# Side-chain preferences of a minibinder against a NusG-like N-terminal domain

A binder for this site on the NusG-like N-terminal domain-containing protein from Pseudomonadota had to cover a largely nonpolar surface built mostly from loops. Leucines, isoleucines, prolines and aromatic rings offered surfaces for packing, while the backbone groups among them needed hydrogen-bond partners or access to water.

Target sequence: MANPEITQELPWFVVQLRPHGLKRALDHLQRQNFPTFAPMYEKMIVRSGTSRQTHAPLFPGYLFVSFEHEKARWTSINSTRGVSRIISPTPLPKQLIGGIMARCDESGLLAPPATLAVGDEIRVISGPFAEIITTIETLPDQARIGVLIDLMGRKVRTSLPRDQIEKL

Starting binder sequence: MSFALKVQFIRYSTLYQIFASGAGSKKDWKKMAKKNLKKLKKEYEKELKKKPSKEVKEALEVIEEQLKELD

Here is the predicted structure of the unmutated complex.
Amino acid sequence: MANPEITQELPWFVVQLRPHGLKRALDHLQRQNFPTFAPMYEKMIVRSGTSRQTHAPLFPGYLFVSFEHEKARWTSINSTRGVSRIISPTPLPKQLIGGIMARCDESGLLAPPATLAVGDEIRVISGPFAEIITTIETLPDQARIGVLIDLMGRKVRTSLPRDQIEKL
Amino acid sequence: MSFALKVQFIRYSTLYQIFASGAGSKKDWKKMAKKNLKKLKKEYEKELKKKPSKEVKEALEVIEEQLKELD
Repeated sequence: MANPEITQELPWFVVQLRPHGLKRALDHLQRQNFPTFAPMYEKMIVRSGTSRQTHAPLFPGYLFVSFEHEKARWTSINSTRGVSRIISPTPLPKQLIGGIMARCDESGLLAPPATLAVGDEIRVISGPFAEIITTIETLPDQARIGVLIDLMGRKVRTSLPRDQIEKL
Repeated sequence: MSFALKVQFIRYSTLYQIFASGAGSKKDWKKMAKKNLKKLKKEYEKELKKKPSKEVKEALEVIEEQLKELD
């Protein structure tokens, strides 16, 4: 009876953003009490032999907003800072928006394709241990893995960022 | 298949479904969806030549079927 998904009670629409308008649009739409959804994903960037993680929009230039299908709501959304316009008067199918949300965590971040586990075989793809194949020994947090590396006849326990490895 | 390629697949498949439902832009949405799917097809064809896999082949079949529906 009392169920948590307020967004499933009102239709969702595609909203086009002004250039670089995502944070501004989210802030101002949320201040007007519009539910918003901005799915993101972790993008790995490799520069000069080093890699780093960044969050990027799954749909650059767009945002999903939930509201009652009324003229006053349309005008409010279309005049919001960071928003260009609502793309179409036709709402998204509930199954489509629900499916995207189900692939994301609570912050809107798309789940990675594989869960790493202790015992998984991995290859280091960058850094001083590049091309070494080893086994995950520990998972100290969501950003790092613990492995054993053979250095000059000694086994050294070290921690690597997840973006420096690939699962085999 | 790489995570980056999976992201591209999700992105373009979703754009197509938005078009098919009428939730996107009216006027050129079909043309935009077709253009995006053609780009995705090319990326999957590159991946297939580089490293064949069942996952990539299946994704390419879905993309090709969707393109036929936009004709």

The 71-residue minibinder met the target through its first helix and the loop that followed. All substitutions were made in the binder, and each mutant was built on the running best and compared with it. Every structure and change in binding described here was computed, not measured.

## 1. Methionine in place of Arg11

The variant with methionine in place of Arg11 was predicted to bind less tightly than the running best, at this point the starting design. Arg11, in the first helix, had hydrogen-bonded to the backbone of the target's Leu58 and rested against its Phe59. Methionine's side chain cannot donate that bond, a possible reason for the loss, although the mutant could not be placed reliably on the target. Arginine stayed.

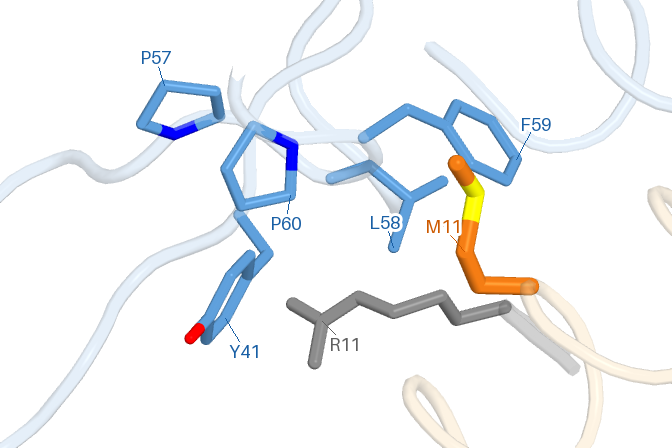
Methionine (orange) in place of Arg11 (gray), laid onto the earlier pose, with the target's Tyr41, Leu58 and Phe59 among the residues in blue. These views use one predicted model apiece and draw its polar contacts as dashes; the text follows the consensus of the predictions, so the two can differ.

## 2. Alanine in place of Val7

The predicted effect of alanine in place of Val7 was neutral. Both side chains reached from the first helix to the target's Tyr41, suggesting that a methyl group sufficed for this contact. The running best kept valine.

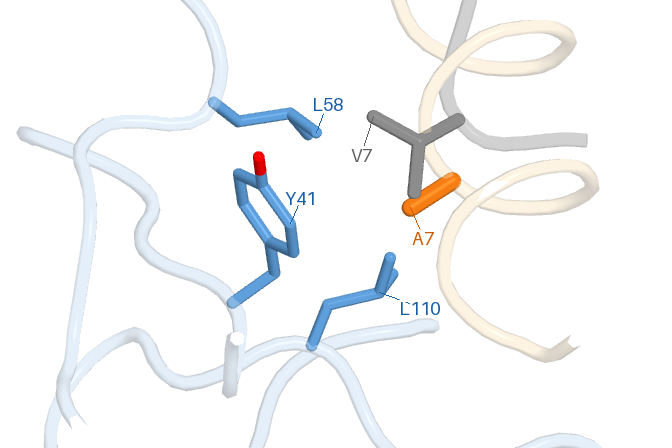
Alanine in place of Val7, beside the target's Tyr41, Leu58 and Leu110.

## 3. Tryptophan in place of Gln17

The mutant with tryptophan in place of Gln17 was expected to bind about as well as the running best. Like glutamine, the indole lay against the target's Leu96, but the binder shifted. Its Leu15 gained contact with target Phe59, while its Ser21 left target Pro93 and its Gly22 lost backbone hydrogen bonds to target Ser88 and Thr90. These changes may have offset each other. Glutamine was retained.

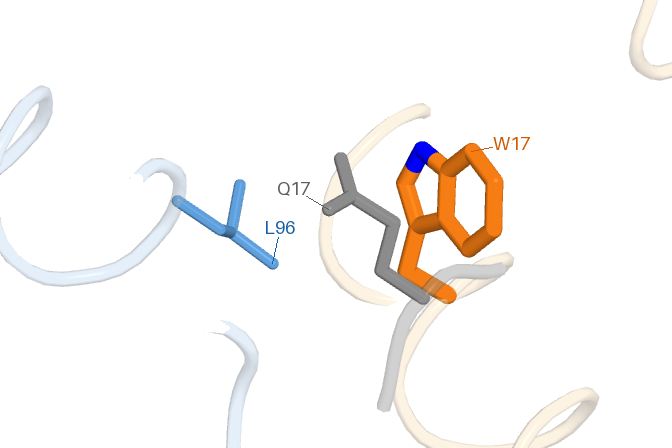
Tryptophan in place of Gln17, beside the target's Leu96.

## 4. Methionine in place of Val7

Methionine in place of Val7 looked like a step backward in predicted binding. Valine had touched the target's Tyr41, whereas the mutant had no dependable bound arrangement. A longer, more flexible side chain may have been hard to accommodate beside that ring. The substitution was dropped.

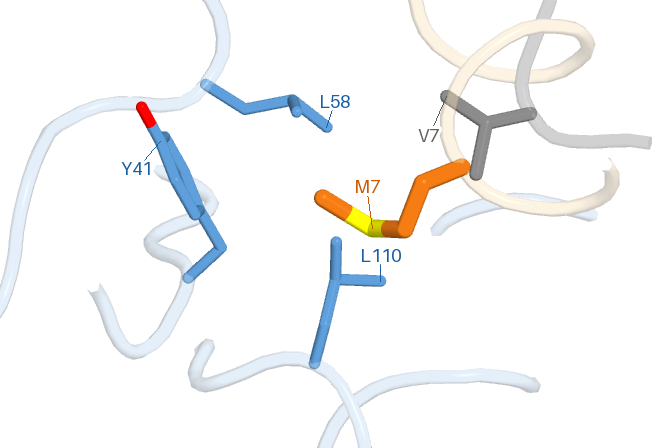
Methionine in place of Val7, with the target's Tyr41, Leu58 and Leu110.

## 5. Valine in place of Phe3 and proline in place of Ala23

With valine in place of Phe3 and proline in place of Ala23, the variant was predicted to bind less tightly than the running best. Phe3, near the start of the first helix, had covered the target's Tyr41, Leu110, Pro112 and Pro113, and Ala23 in the binder's loop had met target Leu92. Valine offers less surface and proline constrains the backbone, but the mutant's placement was uncertain and neither could be blamed alone. Neither was kept.

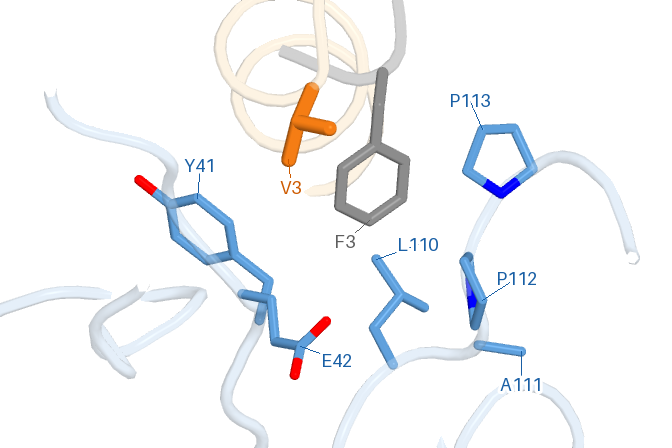
Valine in place of Phe3, laid onto the earlier pose near the target's Tyr41, Leu110, Pro112 and Pro113.

## 6. Isoleucine in place of Gly24

The computed effect of isoleucine in place of Gly24 on binding was negative. The backbone of this loop glycine had hydrogen-bonded to the target's Ser88. No trustworthy pose emerged for the mutant, though a bulky, beta-branched residue could plausibly have crowded the loop. The running best was unchanged.

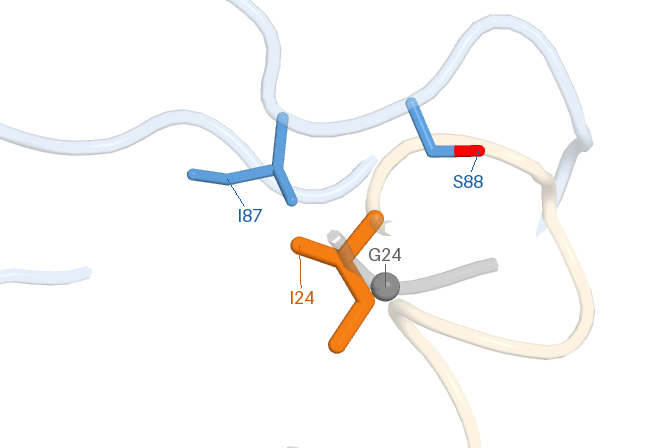
Isoleucine in place of Gly24, laid onto the earlier pose beside the target's Ile87 and Ser88.

## 7. Valine in place of both Thr14 and Ile18

The mutant with valine in place of both Thr14 and Ile18 was expected to bind less avidly than the running best. From the first helix, Thr14 had contacted the target's Phe59, Leu96 and Ile100, and Ile18 had reached the target's Val14 and Leu92. Losing threonine's hydroxyl or isoleucine's extra carbon might have spoiled the fit, but the mutant's pose was too uncertain to say. Both substitutions were set aside.

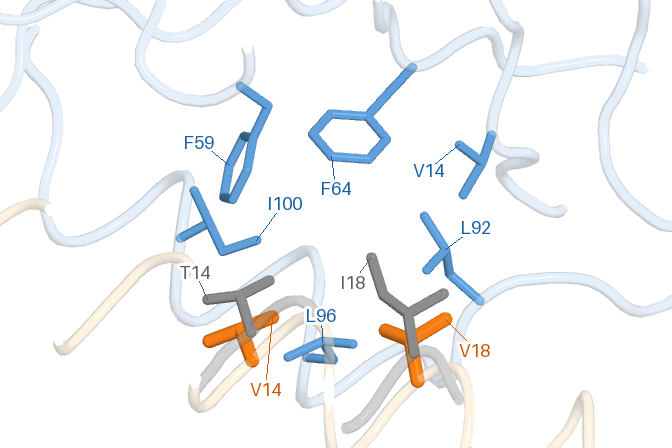
Valine in place of Thr14 and Ile18, laid onto the earlier pose with the target's Val14, Phe59, Phe64, Leu92, Leu96 and Ile100.

## 8. Glutamate in place of Val7 and methionine in place of Thr14

Glutamate in place of Val7, together with methionine in place of Thr14, looked like a setback for modelled binding. The pair put a charge where valine had met the target's Tyr41 and a longer chain where threonine had met the target's Phe59, Leu96 and Ile100. Either could have been costly, and the new contacts could not be established. Neither was carried forward.

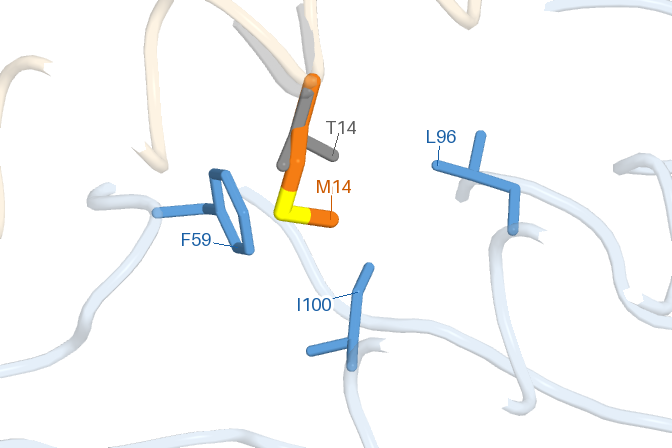
Methionine in place of Thr14, laid onto the earlier pose with the target's Phe59, Leu96 and Ile100.

## 9. Alanine in place of Gly24

The variant with alanine in place of Gly24 was predicted to bind more tightly than the running best. It exchanged glycine's backbone hydrogen bond to target Ser88 for packing against target Ile87. The binder's Leu15 and Ile18 also gained contacts with the target's Phe59 and Phe64, respectively. On the other hand, binder Gly22 lost its bond to target Thr90, and binder Lys26 came near the similarly charged target Arg85. The added nonpolar packing apparently outweighed these costs, and this mutant became the running best.

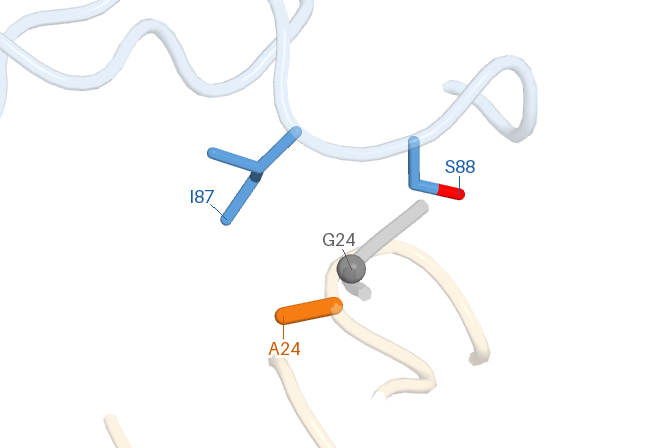
Alanine in place of Gly24, beside the target's Ile87 and Ser88.

## 10. Isoleucine in place of Arg11

The predicted effect of isoleucine in place of Arg11 was strongly negative. A short, branched hydrocarbon cannot reproduce arginine's hydrogen bond to the backbone of target Leu58, and it may have fitted poorly against target Phe59. With no reliable pose for the mutant, this remained an inference. Arginine was retained.

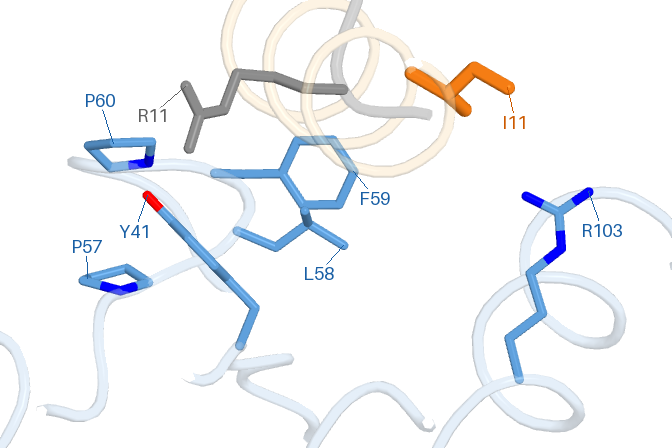
Isoleucine in place of Arg11, laid onto the earlier pose near the target's Tyr41, Leu58, Phe59 and Arg103.

## 11. Tyrosine in place of Phe19 and serine in place of Asp28

The mutant with tyrosine in place of Phe19 and serine in place of Asp28 was expected to bind more avidly than the running best. It added a hydroxyl in the first helix and removed a negative charge from the second. Neither position touched the target consistently before or after, so the contacts did not explain the gain. Both substitutions were carried forward, their separate contributions unknown.

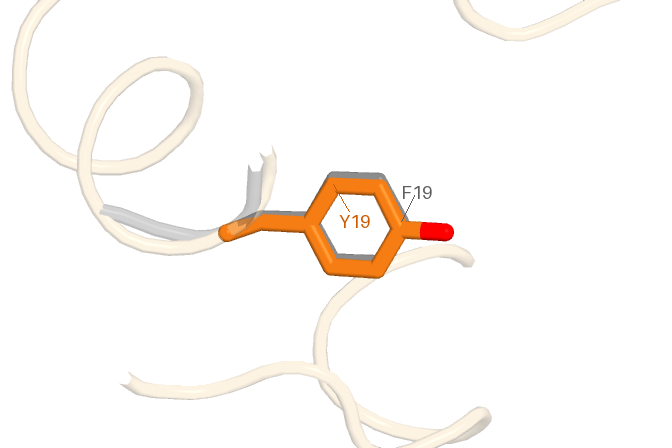
Tyrosine in place of Phe19, with no target residue near enough to be drawn.

## 12. Lysine in place of Phe3

Lysine in place of Phe3 looked like a wash in the prediction. The ring's packing against the target's Tyr41, Leu110, Pro112 and Pro113 gave way to a salt bridge with its Glu42. The binder shifted, with its Val7 taking over from its Ile10 against target Leu110, and its Arg11 leaving target Phe59. The charge pair may have compensated for the lost packing. Phenylalanine stayed.

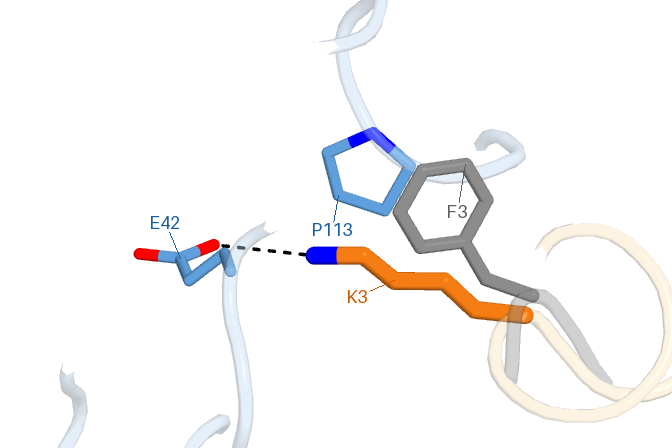
Lysine in place of Phe3, with the old binder laid onto the new pose beside the target's Glu42 and Pro113.

## 13. Serine in place of Lys26

The variant with serine in place of Lys26 was predicted to bind more tightly than the running best. This loop lysine had sat close to the target's Arg85, whereas the small, neutral serine made no lasting contact. Relief of repulsion between positive charges was the likely benefit. Ser26 joined Tyr19, Ala24 and Ser28 in the running best.

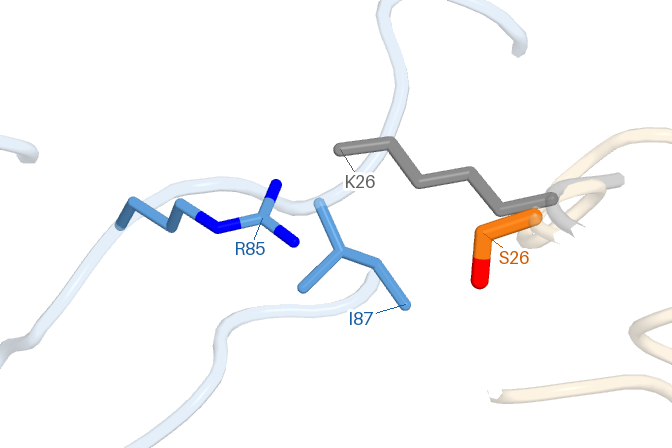
Serine in place of Lys26, with the target's Arg85 and Ile87.

## 14. Lysine in place of Arg11

The computed effect of lysine in place of Arg11 on binding was strongly negative. In the running best, arginine now hydrogen-bonded to the target's Tyr41 and Leu58 backbone and lay against its Leu58 and Phe59. Lysine kept only the Leu58 packing, and binder Phe3 lost touch with target Leu110. Positive charge alone seemed unable to replace the reach and hydrogen-bonding geometry of the guanidinium group, and lysine was not kept.

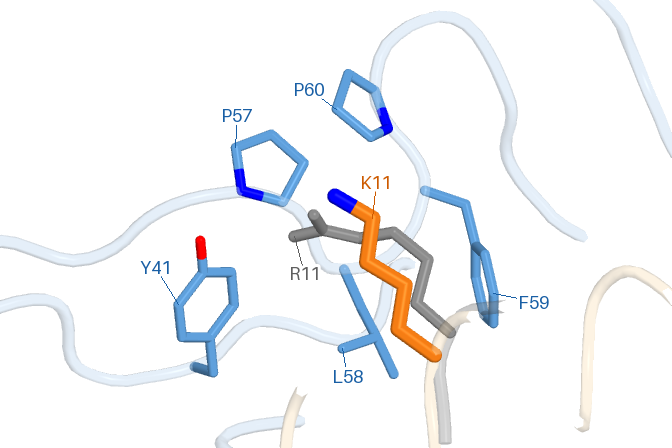
Lysine in place of Arg11, with the target's Tyr41, Pro57, Leu58, Phe59 and Pro60.

## 15. Leucine in place of Ile10 and glutamate in place of Arg11

The mutant with leucine in place of Ile10 and glutamate in place of Arg11 was expected to bind much as the running best did. Glutamate lost arginine's hydrogen bonds but still rested against the target's Leu58 and Phe59. Next to it in the helix, leucine kept isoleucine's contact with target Leu110 and also reached target Leu58 and Arg103. Broader packing may have made up for the missing bonds, but neither substitution was tested alone. The running best stood.

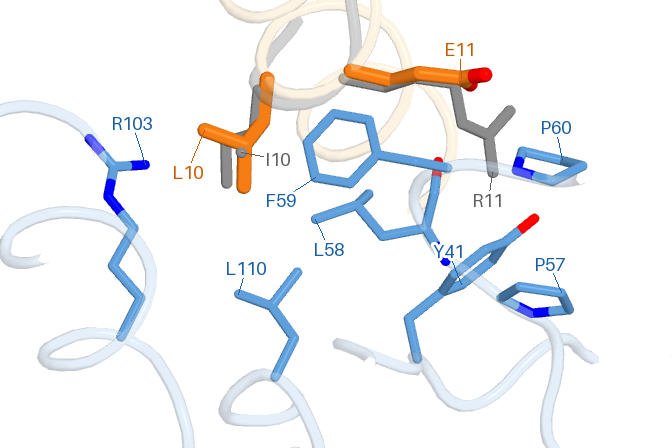
Glutamate in place of Arg11 and leucine in place of Ile10, near the target's Tyr41, Leu58, Phe59, Arg103 and Leu110.

## 16. Tyrosine in place of Arg11

Tyrosine in place of Arg11 looked like a large step backward in predicted binding. Its rigid ring probably could not reproduce arginine's fit among the target's Tyr41, Leu58 and Phe59, although the mutant's position on the target was left in doubt. It was discarded.

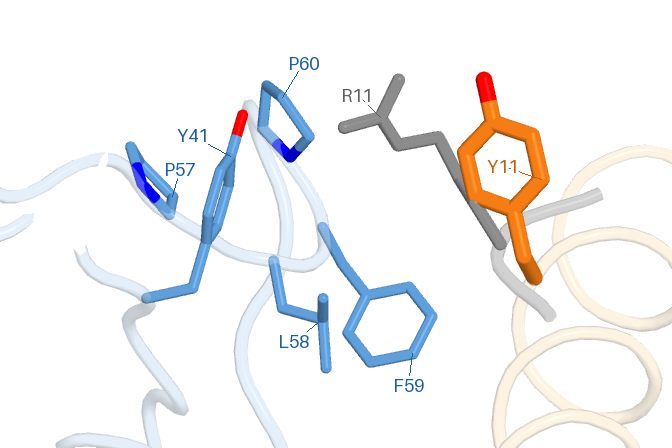
Tyrosine in place of Arg11, laid onto the earlier pose near the target's Tyr41, Leu58 and Phe59.

## 17. Glutamine in place of Phe3

The variant with glutamine in place of Phe3 was predicted to bind less tightly than the running best. Phenylalanine had spanned the target's Leu110, Ala111, Pro112 and Pro113, of which glutamine reached only Pro113 in a shifted pose. Unlike lysine, it formed no salt bridge that might have repaid the lost packing. Phenylalanine was retained.

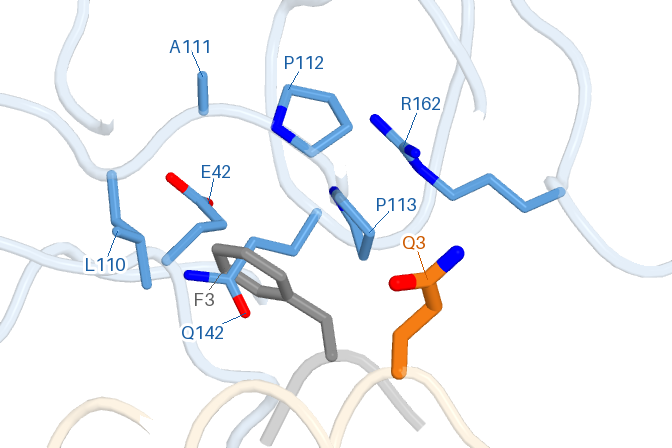
Glutamine in place of Phe3, near the target's Glu42, Leu110, Ala111, Pro112 and Pro113.

## 18. Isoleucine in place of Phe3

The modelled effect of isoleucine in place of Phe3 on binding was negative. It too touched only the target's Pro113. The binder moved, separating its Ile10 from target Leu110 and its Arg11 from target Phe59. Hydrophobicity alone apparently did not replace the breadth of the ring, and the substitution was dropped.

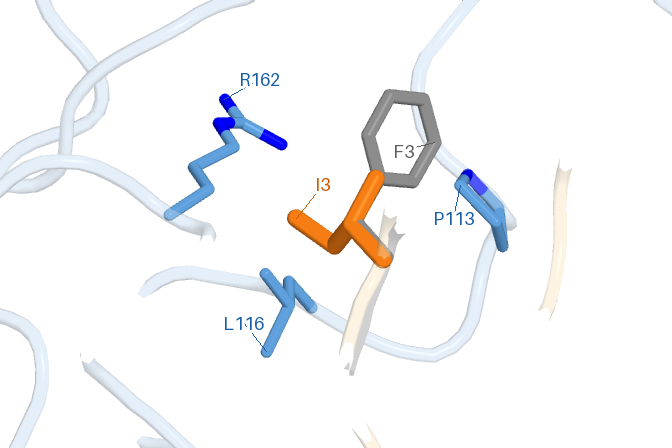
Isoleucine in place of Phe3, with the old binder laid onto the new pose near the target's Pro113, Leu116 and Arg162.

## 19. Alanine in place of Phe3 and phenylalanine in place of Met32

The mutant with alanine in place of Phe3 and phenylalanine in place of Met32 was expected to bind less avidly than the running best. Alanine held none of the ring's contacts. In the second helix, Met32 had only grazed target Tyr62, while Phe32 settled against target Pro60. Binder Val7 replaced Ile10 against target Leu110, and binder Arg11 left target Phe59. The new packing seemingly fell short of what was lost, though the two effects were not separated. Neither substitution was kept.

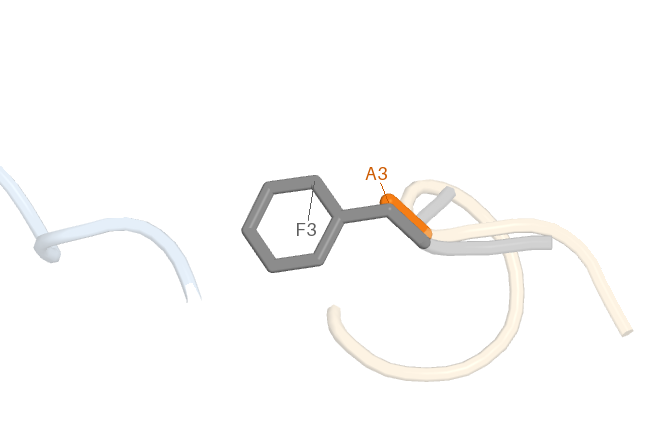
Alanine in place of Phe3, with the old binder laid onto the new pose and no target residue near enough to be drawn.

## The overall best and what the target favored

The overall best carried tyrosine in place of Phe19, alanine in place of Gly24, and serine in place of both Lys26 and Asp28. It was predicted to bind far better than the starting design, with a confidently modelled interface.

Final binder sequence: MSFALKVQFIRYSTLYQIYASGAASSKSWKKMAKKNLKKLKKEYEKELKKKPSKEVKEALEVIEEQLKELD

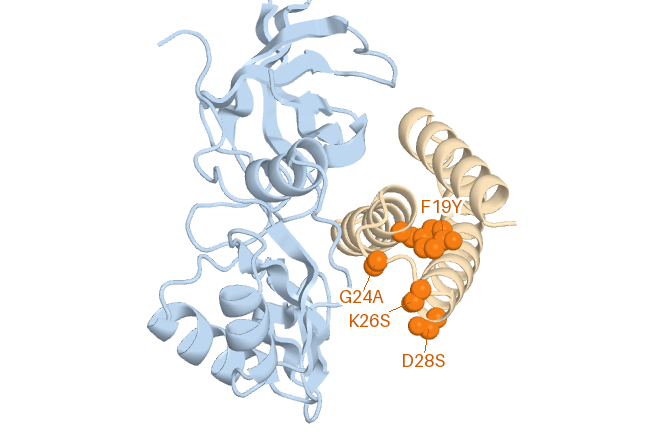
The final complex, with the target in pale blue, the binder in pale orange and the side chains that differ from the start as orange spheres.

The binder's first helix carried most of the interface. At position 11, the predictions favored arginine, hydrogen-bonded to the target's Tyr41 and Leu58 backbone. Methionine fared worse and isoleucine, lysine and tyrosine far worse, while glutamate broke even in the company of Leu10. At position 3, they favored phenylalanine across the target's Leu110 to Pro113, or lysine paired with its Glu42, over glutamine or isoleucine. Position 7 suited a small nonpolar residue, valine or alanine, better than methionine.

The binder's Ile10, Thr14, Leu15 and Ile18 supplied further packing against nonpolar target residues, as did its Trp29 against the target's Tyr62 and Ile87. Binder position 17 accepted glutamine or tryptophan. In the binder's loop, where Gly22 hydrogen-bonded to target Ser88, the predictions favored alanine at position 24 against target Ile87, avoiding the bulk of isoleucine, and neutral serine at position 26, avoiding a positive charge near target Arg85.